# Substitutions in a minibinder against a Micromonosporaceae protein

The target was a restriction endonuclease type II-like domain-containing protein from Micromonosporaceae.

Target sequence: MTDFQRAVHRRLTAAGLRAVPQFRIGNFKVDFMIATPDGRRLAVECDGDSYHGAEAFAHDLRRQAILERVGNCVFVRLRASVFHRDPDAAMRPVWERAEELGLIVTSRADT

Starting binder: QLSPEEEERERIRRAFRRRFRRFPGGDSEAEVDAEYRAVMRALRREFPDFFAGLPEEALEELAQ

This is the structural model for those sequences.
């Protein structure tokens, strides 16, 4: 695991989420998978998000589509640069998806 | 603060997600690949400069 992946893993664990690293779904692996009670999966990807050209980007779009539709994943992608600048803000989409999936309950649900 | 290249990729990713959901597919990889190919043809027209170096044949190879 990279330092970025380890830092994300610590935050997932601190939030009480059981993240399985390097989880295999078919021929693909996701950086972290968190199972949900209804069979959906929260997939968290830790990307360097570097420029790789149109072919690599198109391949990644296909990969995500298969993981979402065949693998029943709700997909969240984190960029290393965004995370290192403001890790709490970078993790917010993860918490939002986890709440939607019933994995966590926010203490601010009084809105 | 995203770079111009990162902003373009985010626009394309959003366009993919909007279009992809328009073609209801099954759970099979073949059905996803068929929808993926249709959406990618539309994105090639919407973002021609980004996809100029990626011929349609290369997209077909990705979808097998």
């Amino acid at each position: 695991m990279t330092d970025f992946q380890r830092a994300v893993h610590r935050r997932l664990t601190a939030a009480g989420l059981r993240a399985v690293p390097q989880f295999r779904i078919g021929n693909f692996k996701v950086d972290f998978m968190i199972a949900t009670p209804d069979g959906r999966r929260l997939a968290v990807e830790c990307d360097g998000d570097s420029y790789h050209g149109a072919e690599a980007f198109a391949h990644d779009l296909r990969r995500q589509a298969i993981l979402e539709r065949v693998g029943n994943c709700v997909f969240v992608r984190l960029r290393a640069s965004v995370f290192h600048r403001d890790p709490d803000a970078a993790m917010r989409p993860v918490w939002e998806r986890a709440e939607e999936l019933g994995l966590i309950v926010t203490s601010r649900a009084d809105t | 603060q995203l770079s111009p290249e990162e902003e373009e990729r985010e626009r394309i990713r959003r366009a993919f997600r909007r279009r992809f959901r328009r073609f209801p597919g099954g759970d099979s990889e073949a059905e996803v690949d068929a929808e993926y190919r249709a959406v990618m043809r539309a994105l090639r027209r919407e973002f021609p400069d980004f996809f100029a170096g990626l011929p349609e044949e290369a997209l077909e190879e990705l979808a097998q």

Every structure and every effect on binding described here came from computation, not experiment.

## The first helix and the flanking surface

The first variant was Ile12Phe, in the binder's first helix, where isoleucine rested against target Phe57. After this substitution, the binder was predicted to show a large loss in affinity relative to the starting design. It could not be placed reliably on the target, perhaps because the rigid ring needed more room than the site offered.

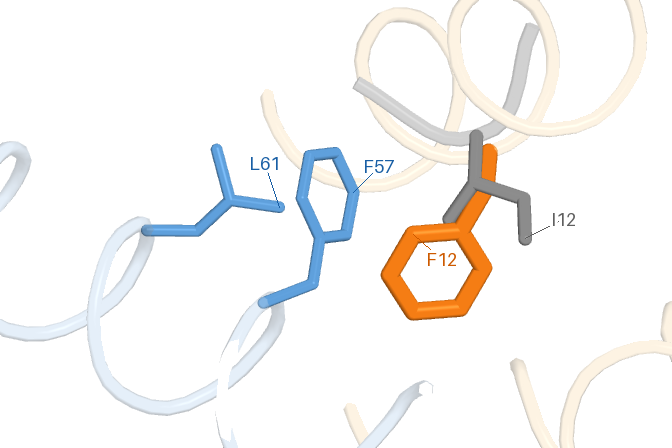
Ile12Phe beside target Phe57 and Leu61, with the old side chain gray, the new one orange and target residues blue. Each close-up shows one of several predicted models, with close polar atoms joined by dashes; the description keeps to bonds found in a majority of the models.

Pro24Leu changed a binder loop residue that only grazed target Arg69. The thing to know about it is that it left the predicted interaction essentially alone. Leucine made equally little contact, suggesting a peripheral position, and the starting design remained the running best.

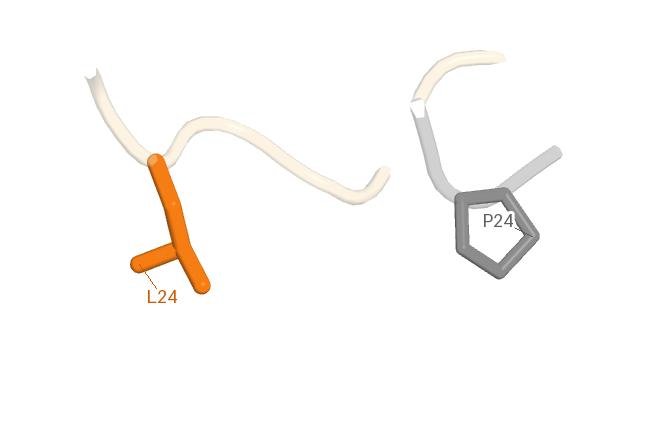
Pro24Leu, with the old binder laid onto the new pose and no target residue close enough to draw.

Met40Trp, in the binder's second helix, replaced a methionine lying against target Ala58 and Leu61. Predicted affinity was severely compromised. Tryptophan touched the same residues, while binder Arg13 lost its hydrogen bond to target Gln64. The bulky indole probably fitted less well than flexible methionine.

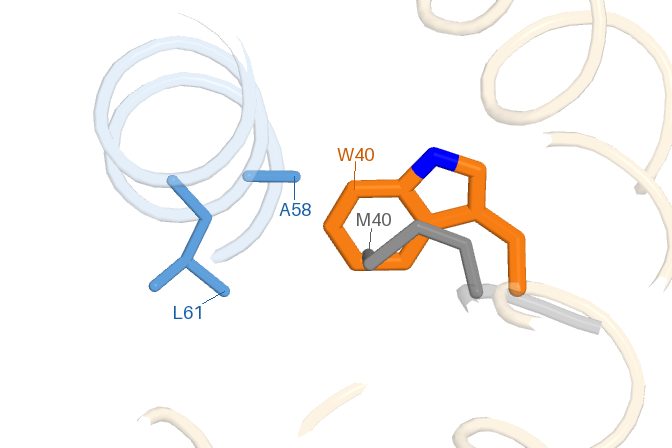
Met40Trp with target Ala58 and Leu61.

## Around target Phe57 and Leu61

Arg13Glu reversed a charge in the binder's first helix. The arginine had lain against target Phe57 and Arg77, despite sharing the latter's charge, while forming a salt bridge with Asp60 and a hydrogen bond to Gln64. The variant showed a loss in predicted affinity against the running best. Glutamate paired with target Arg77 but gave up the other interactions, apparently a poor trade.

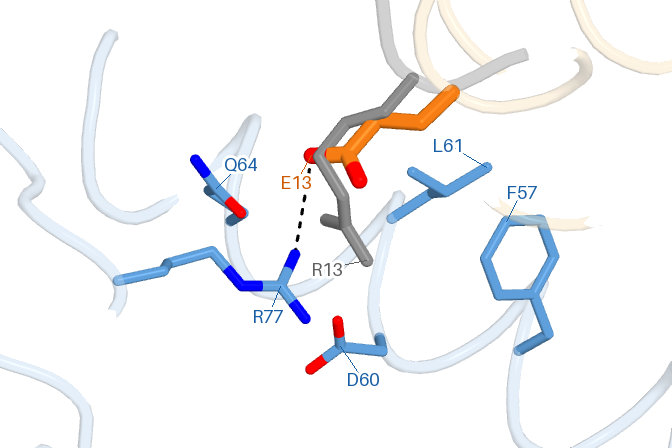
Arg13Glu with target Phe57, Asp60, Leu61, Gln64 and Arg77.

One turn earlier, Arg9Ile replaced a binder arginine that leaned on target Tyr51 and Phe57. This left the modelled interaction about as strong as before. Isoleucine reached both rings, so the positive charge seemed dispensable. Binder Arg13 again lost its bond to target Gln64, suggesting that this loss alone did not explain the Met40Trp result.

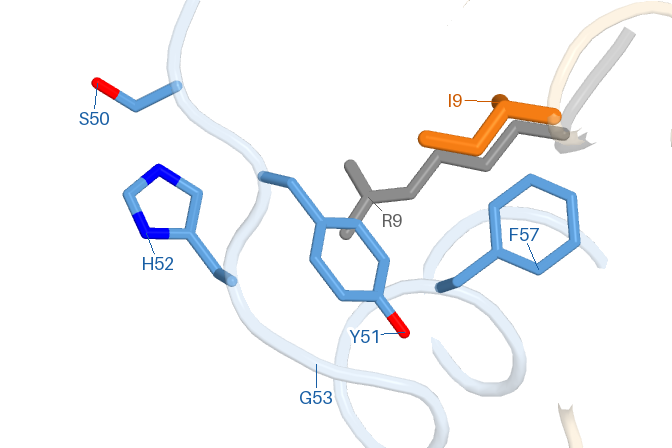
Arg9Ile with target Ser50, Tyr51, His52, Gly53 and Phe57.

Arg13Pro removed the binder side chain that linked target Phe57, Asp60, Gln64 and Arg77. Predicted affinity fell sharply, and no dependable binding arrangement emerged. Proline could not reproduce arginine's polar contacts and, lacking a backbone amide hydrogen, probably disturbed the helix too.

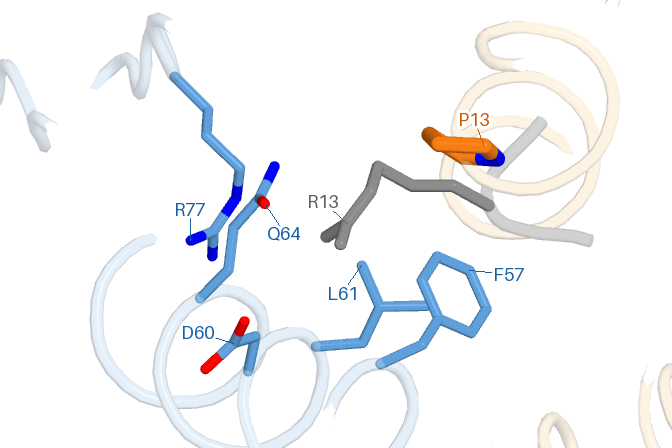
Arg13Pro with target Phe57, Asp60, Leu61, Gln64 and Arg77.

Leu54Asp changed a binder loop leucine that sat against target Ala54 and Glu55. After this substitution, the binder was expected to have far less affinity than the running best. Its position on the target became uncertain. Repulsion between the new carboxylate and target Glu55 was a plausible cause.

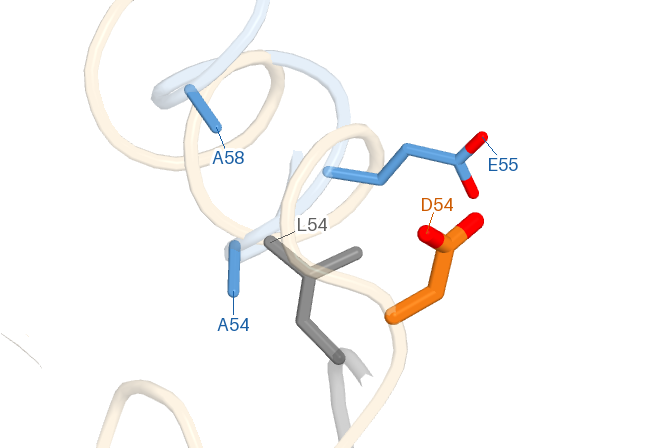
Leu54Asp laid onto the earlier design's pose, with target Ala54, Glu55 and Ala58.

Phe16Val shrank a first-helix binder residue that covered target Leu61 and Ala65. It weakened the predicted interaction. Valine touched target Phe57 and Leu61 but missed Ala65. Binder Met40 also lost contact with target Leu61, while binder Asp27 met target Arg69. The smaller side chain likely left the hydrophobic patch underfilled.

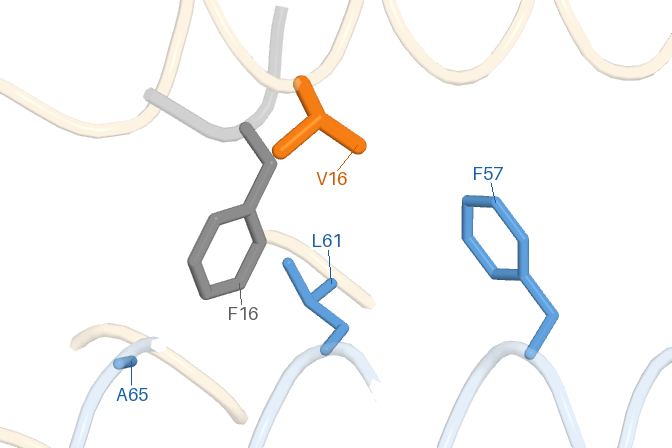
Phe16Val with target Phe57, Leu61 and Ala65.

Arg9Lys kept the charge of the binder residue lying on target Tyr51 and Phe57. Predicted affinity was practically unaltered. Lysine retained only the Phe57 contact, and binder Glu10 gained a salt bridge with target Arg79. These changes may have offset each other, or may both have mattered little.

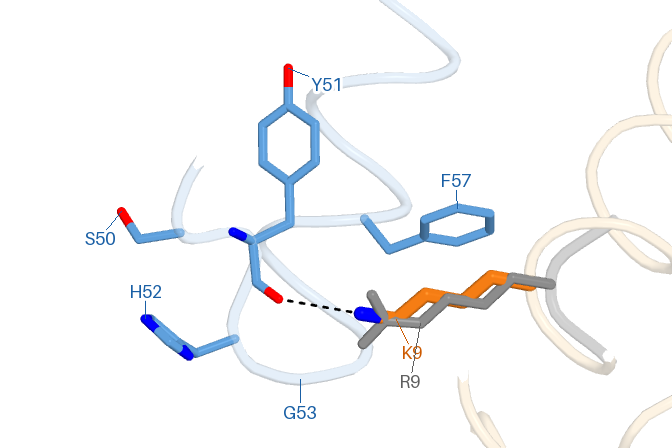
Arg9Lys with target Ser50, Tyr51, His52, Gly53 and Phe57.

Phe16Gln put a polar amide in place of the binder ring over target Leu61 and Ala65. The variant showed a large predicted loss against the running best. Glutamine touched only Leu61, and the binder shifted, separating its Phe20, Met40 and Leu54 from target Arg69, Leu61 and Ala54, respectively. Together with the valine result, this suggested that both size and hydrophobicity mattered here.

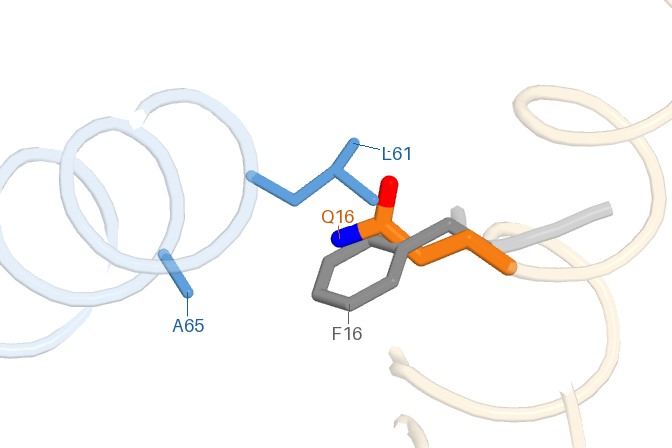
Phe16Gln with target Leu61 and Ala65.

Arg9Glu reversed the binder's charge beside target Tyr51 and Phe57. It strengthened the predicted interaction and was carried forward as the running best. Glutamate kept both ring contacts, touched target Ser50, hydrogen-bonded to the Tyr51 backbone and formed a salt bridge with target Arg79.

Binder Glu10 also paired with that arginine, but it had done so in Arg9Lys without a net benefit. The gain therefore probably came from Glu9's own polar contacts, which neither isoleucine nor lysine had made.

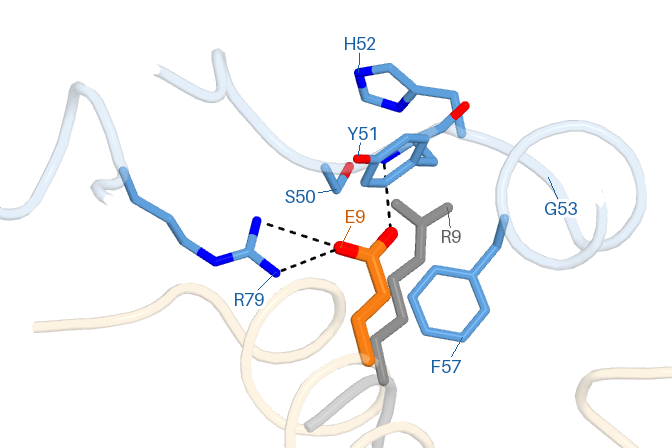
Arg9Glu with target Ser50, Tyr51, His52, Gly53, Phe57 and Arg79.

Arg13Lys was made on this new background, where binder Arg13 hydrogen-bonded to target Tyr51 and Gln64, paired with Asp60 and lay against Phe57, Leu61 and Arg77. Predicted affinity was badly compromised, and the complex could not be modelled with confidence. Positive charge alone was apparently insufficient, since lysine lacks the reach and broad hydrogen-bonding edge of a guanidinium group.

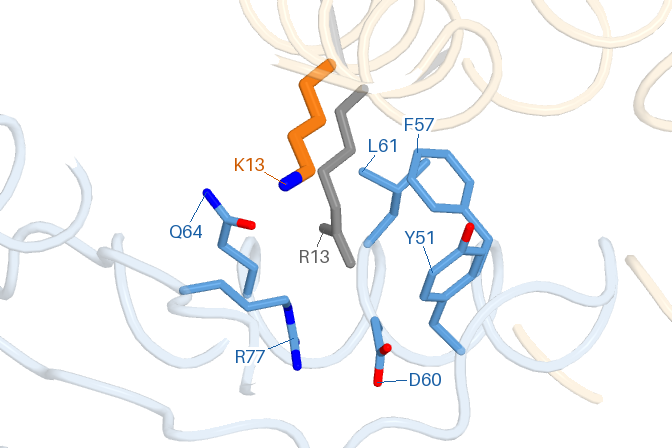
Arg13Lys with target Tyr51, Phe57, Asp60, Leu61, Gln64 and Arg77.

## The binder's loops and the adjoining helix face

Arg22Ala trimmed a binder loop residue that only brushed target Arg69. The variant showed predicted parity with the running best. Alanine settled against target Glu68, and binder Arg13 lost contact with target Leu61. The long side chain seemed to have contributed little.

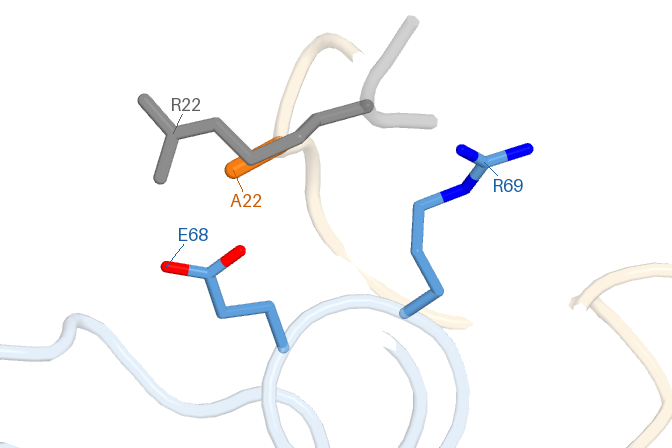
Arg22Ala with target Glu68 and Arg69.

Leu54Ala shortened the binder leucine resting on target Ala54 and Glu55. It left the computed interaction much as it was, although alanine hardly reached either residue. The earlier aspartate result thus more likely reflected an unwelcome charge than the loss of leucine's bulk.

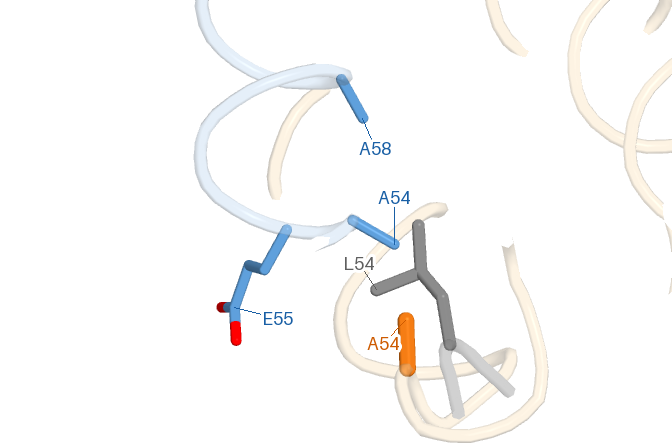
Leu54Ala with target Ala54, Glu55 and Ala58.

Arg13Tyr offered a ring and a hydroxyl in place of the binder arginine that linked target Tyr51, Asp60 and Gln64. Predicted affinity was reduced. Tyrosine touched target Leu61, Gln64 and Arg77 and kept the Gln64 hydrogen bond, but lost Tyr51, Phe57 and Asp60. Binder Phe16 also left target Ala65, and binder Arg21 approached the like-charged target Arg69. As with the other replacements, part of arginine's chemistry seemed unable to stand in for the whole.

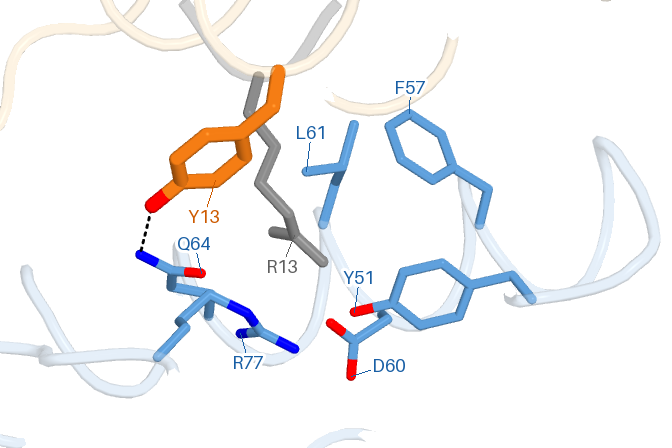
Arg13Tyr with target Tyr51, Phe57, Asp60, Leu61, Gln64 and Arg77.

## Around target Arg62 and Arg69

Leu62Ile lay in the binder's third helix, where leucine touched target Ala58 and His59 and hydrogen-bonded through its backbone to target Arg62. After this substitution, the binder showed a predicted gain in affinity and became the running best, now carrying Arg9Glu + Leu62Ile.

Isoleucine rested against target His59 and Arg62, without the backbone bond. Binder Leu54 moved from target Ala54 to Ala58, and binder Gly26 and Asp27 formed backbone-to-backbone hydrogen bonds with target Arg69. The different branching may have reseated the binder a little, though the contacts did not single out a cause.

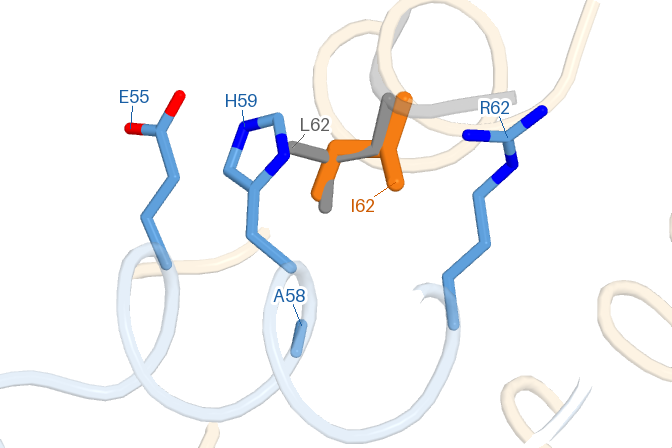
Leu62Ile with target Glu55, Ala58, His59 and Arg62.

Gly26Val added a side chain to the binder loop residue whose backbone had just bonded to that of target Arg69. The predicted interaction stayed about level, so the substitution was not kept. Valine lost the bond and only skimmed Arg69, which suggested that this bond was not essential to the preceding gain.

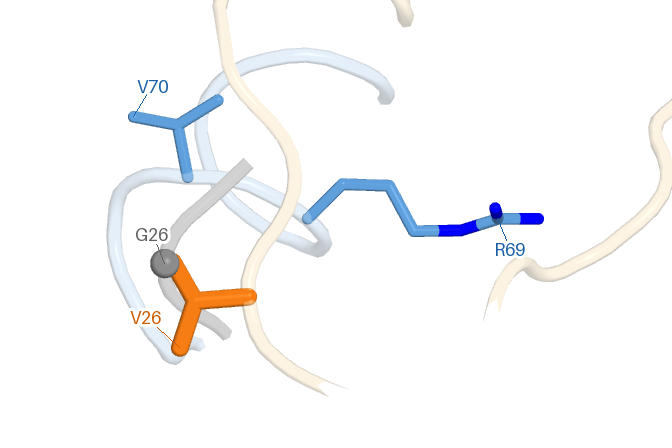
Gly26Val with target Arg69 and Val70.

Asp33Ser, in the binder's second helix, replaced an aspartate that formed a salt bridge with target Arg62. Predicted affinity was roughly unaltered, and the running best stood. Serine hydrogen-bonded to the same arginine, while binder Asp27 lost its backbone bond to target Arg69. A neutral partner may have sufficed because binder Glu29 already paired with target Arg62.

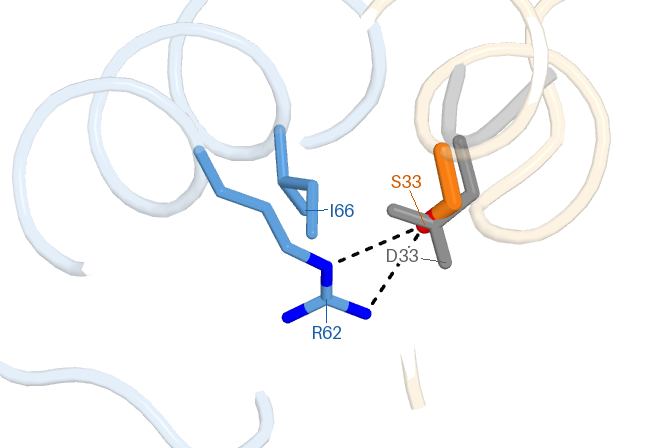
Asp33Ser with target Arg62 and Ile66.

## What this target wants from a binder

The overall best design carried Arg9Glu + Leu62Ile. It had a confidently modelled interface and was predicted to bind better than the starting design.

Final binder: QLSPEEEEEERIRRAFRRRFRRFPGGDSEAEVDAEYRAVMRALRREFPDFFAGLPEEALEEIAQ

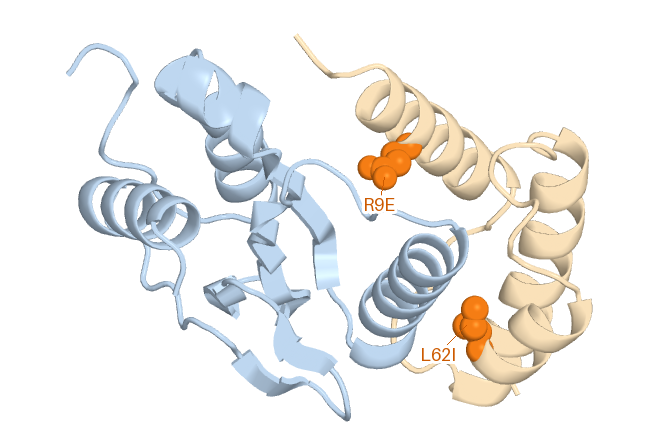
The whole final complex, with the target pale blue, the binder pale orange and the side chains that differ from the start shown as orange spheres.

The predictions favored a closely fitted hydrophobic core along target Phe57, Ala58, Leu61 and Ala65. On the binder, that meant compact isoleucine at position 12, a large nonpolar ring at 16 and flexible methionine at 40. Isoleucine was preferred over leucine at binder position 62, against target His59 and Arg62.

Beside this core, they favored arginine at binder position 13, reaching target Tyr51, Asp60 and Gln64, and glutamate at 9, engaging target Arg79 and the Tyr51 backbone. Binder positions 22, 24, 26 and 33 each tolerated the one replacement tried, and 54 accepted alanine.

The predictions argued against bulky rings at binder positions 12 and 40, a small or polar residue at 16, and aspartate at 54 near target Glu55. They also disfavored every tested replacement of binder Arg13, even lysine.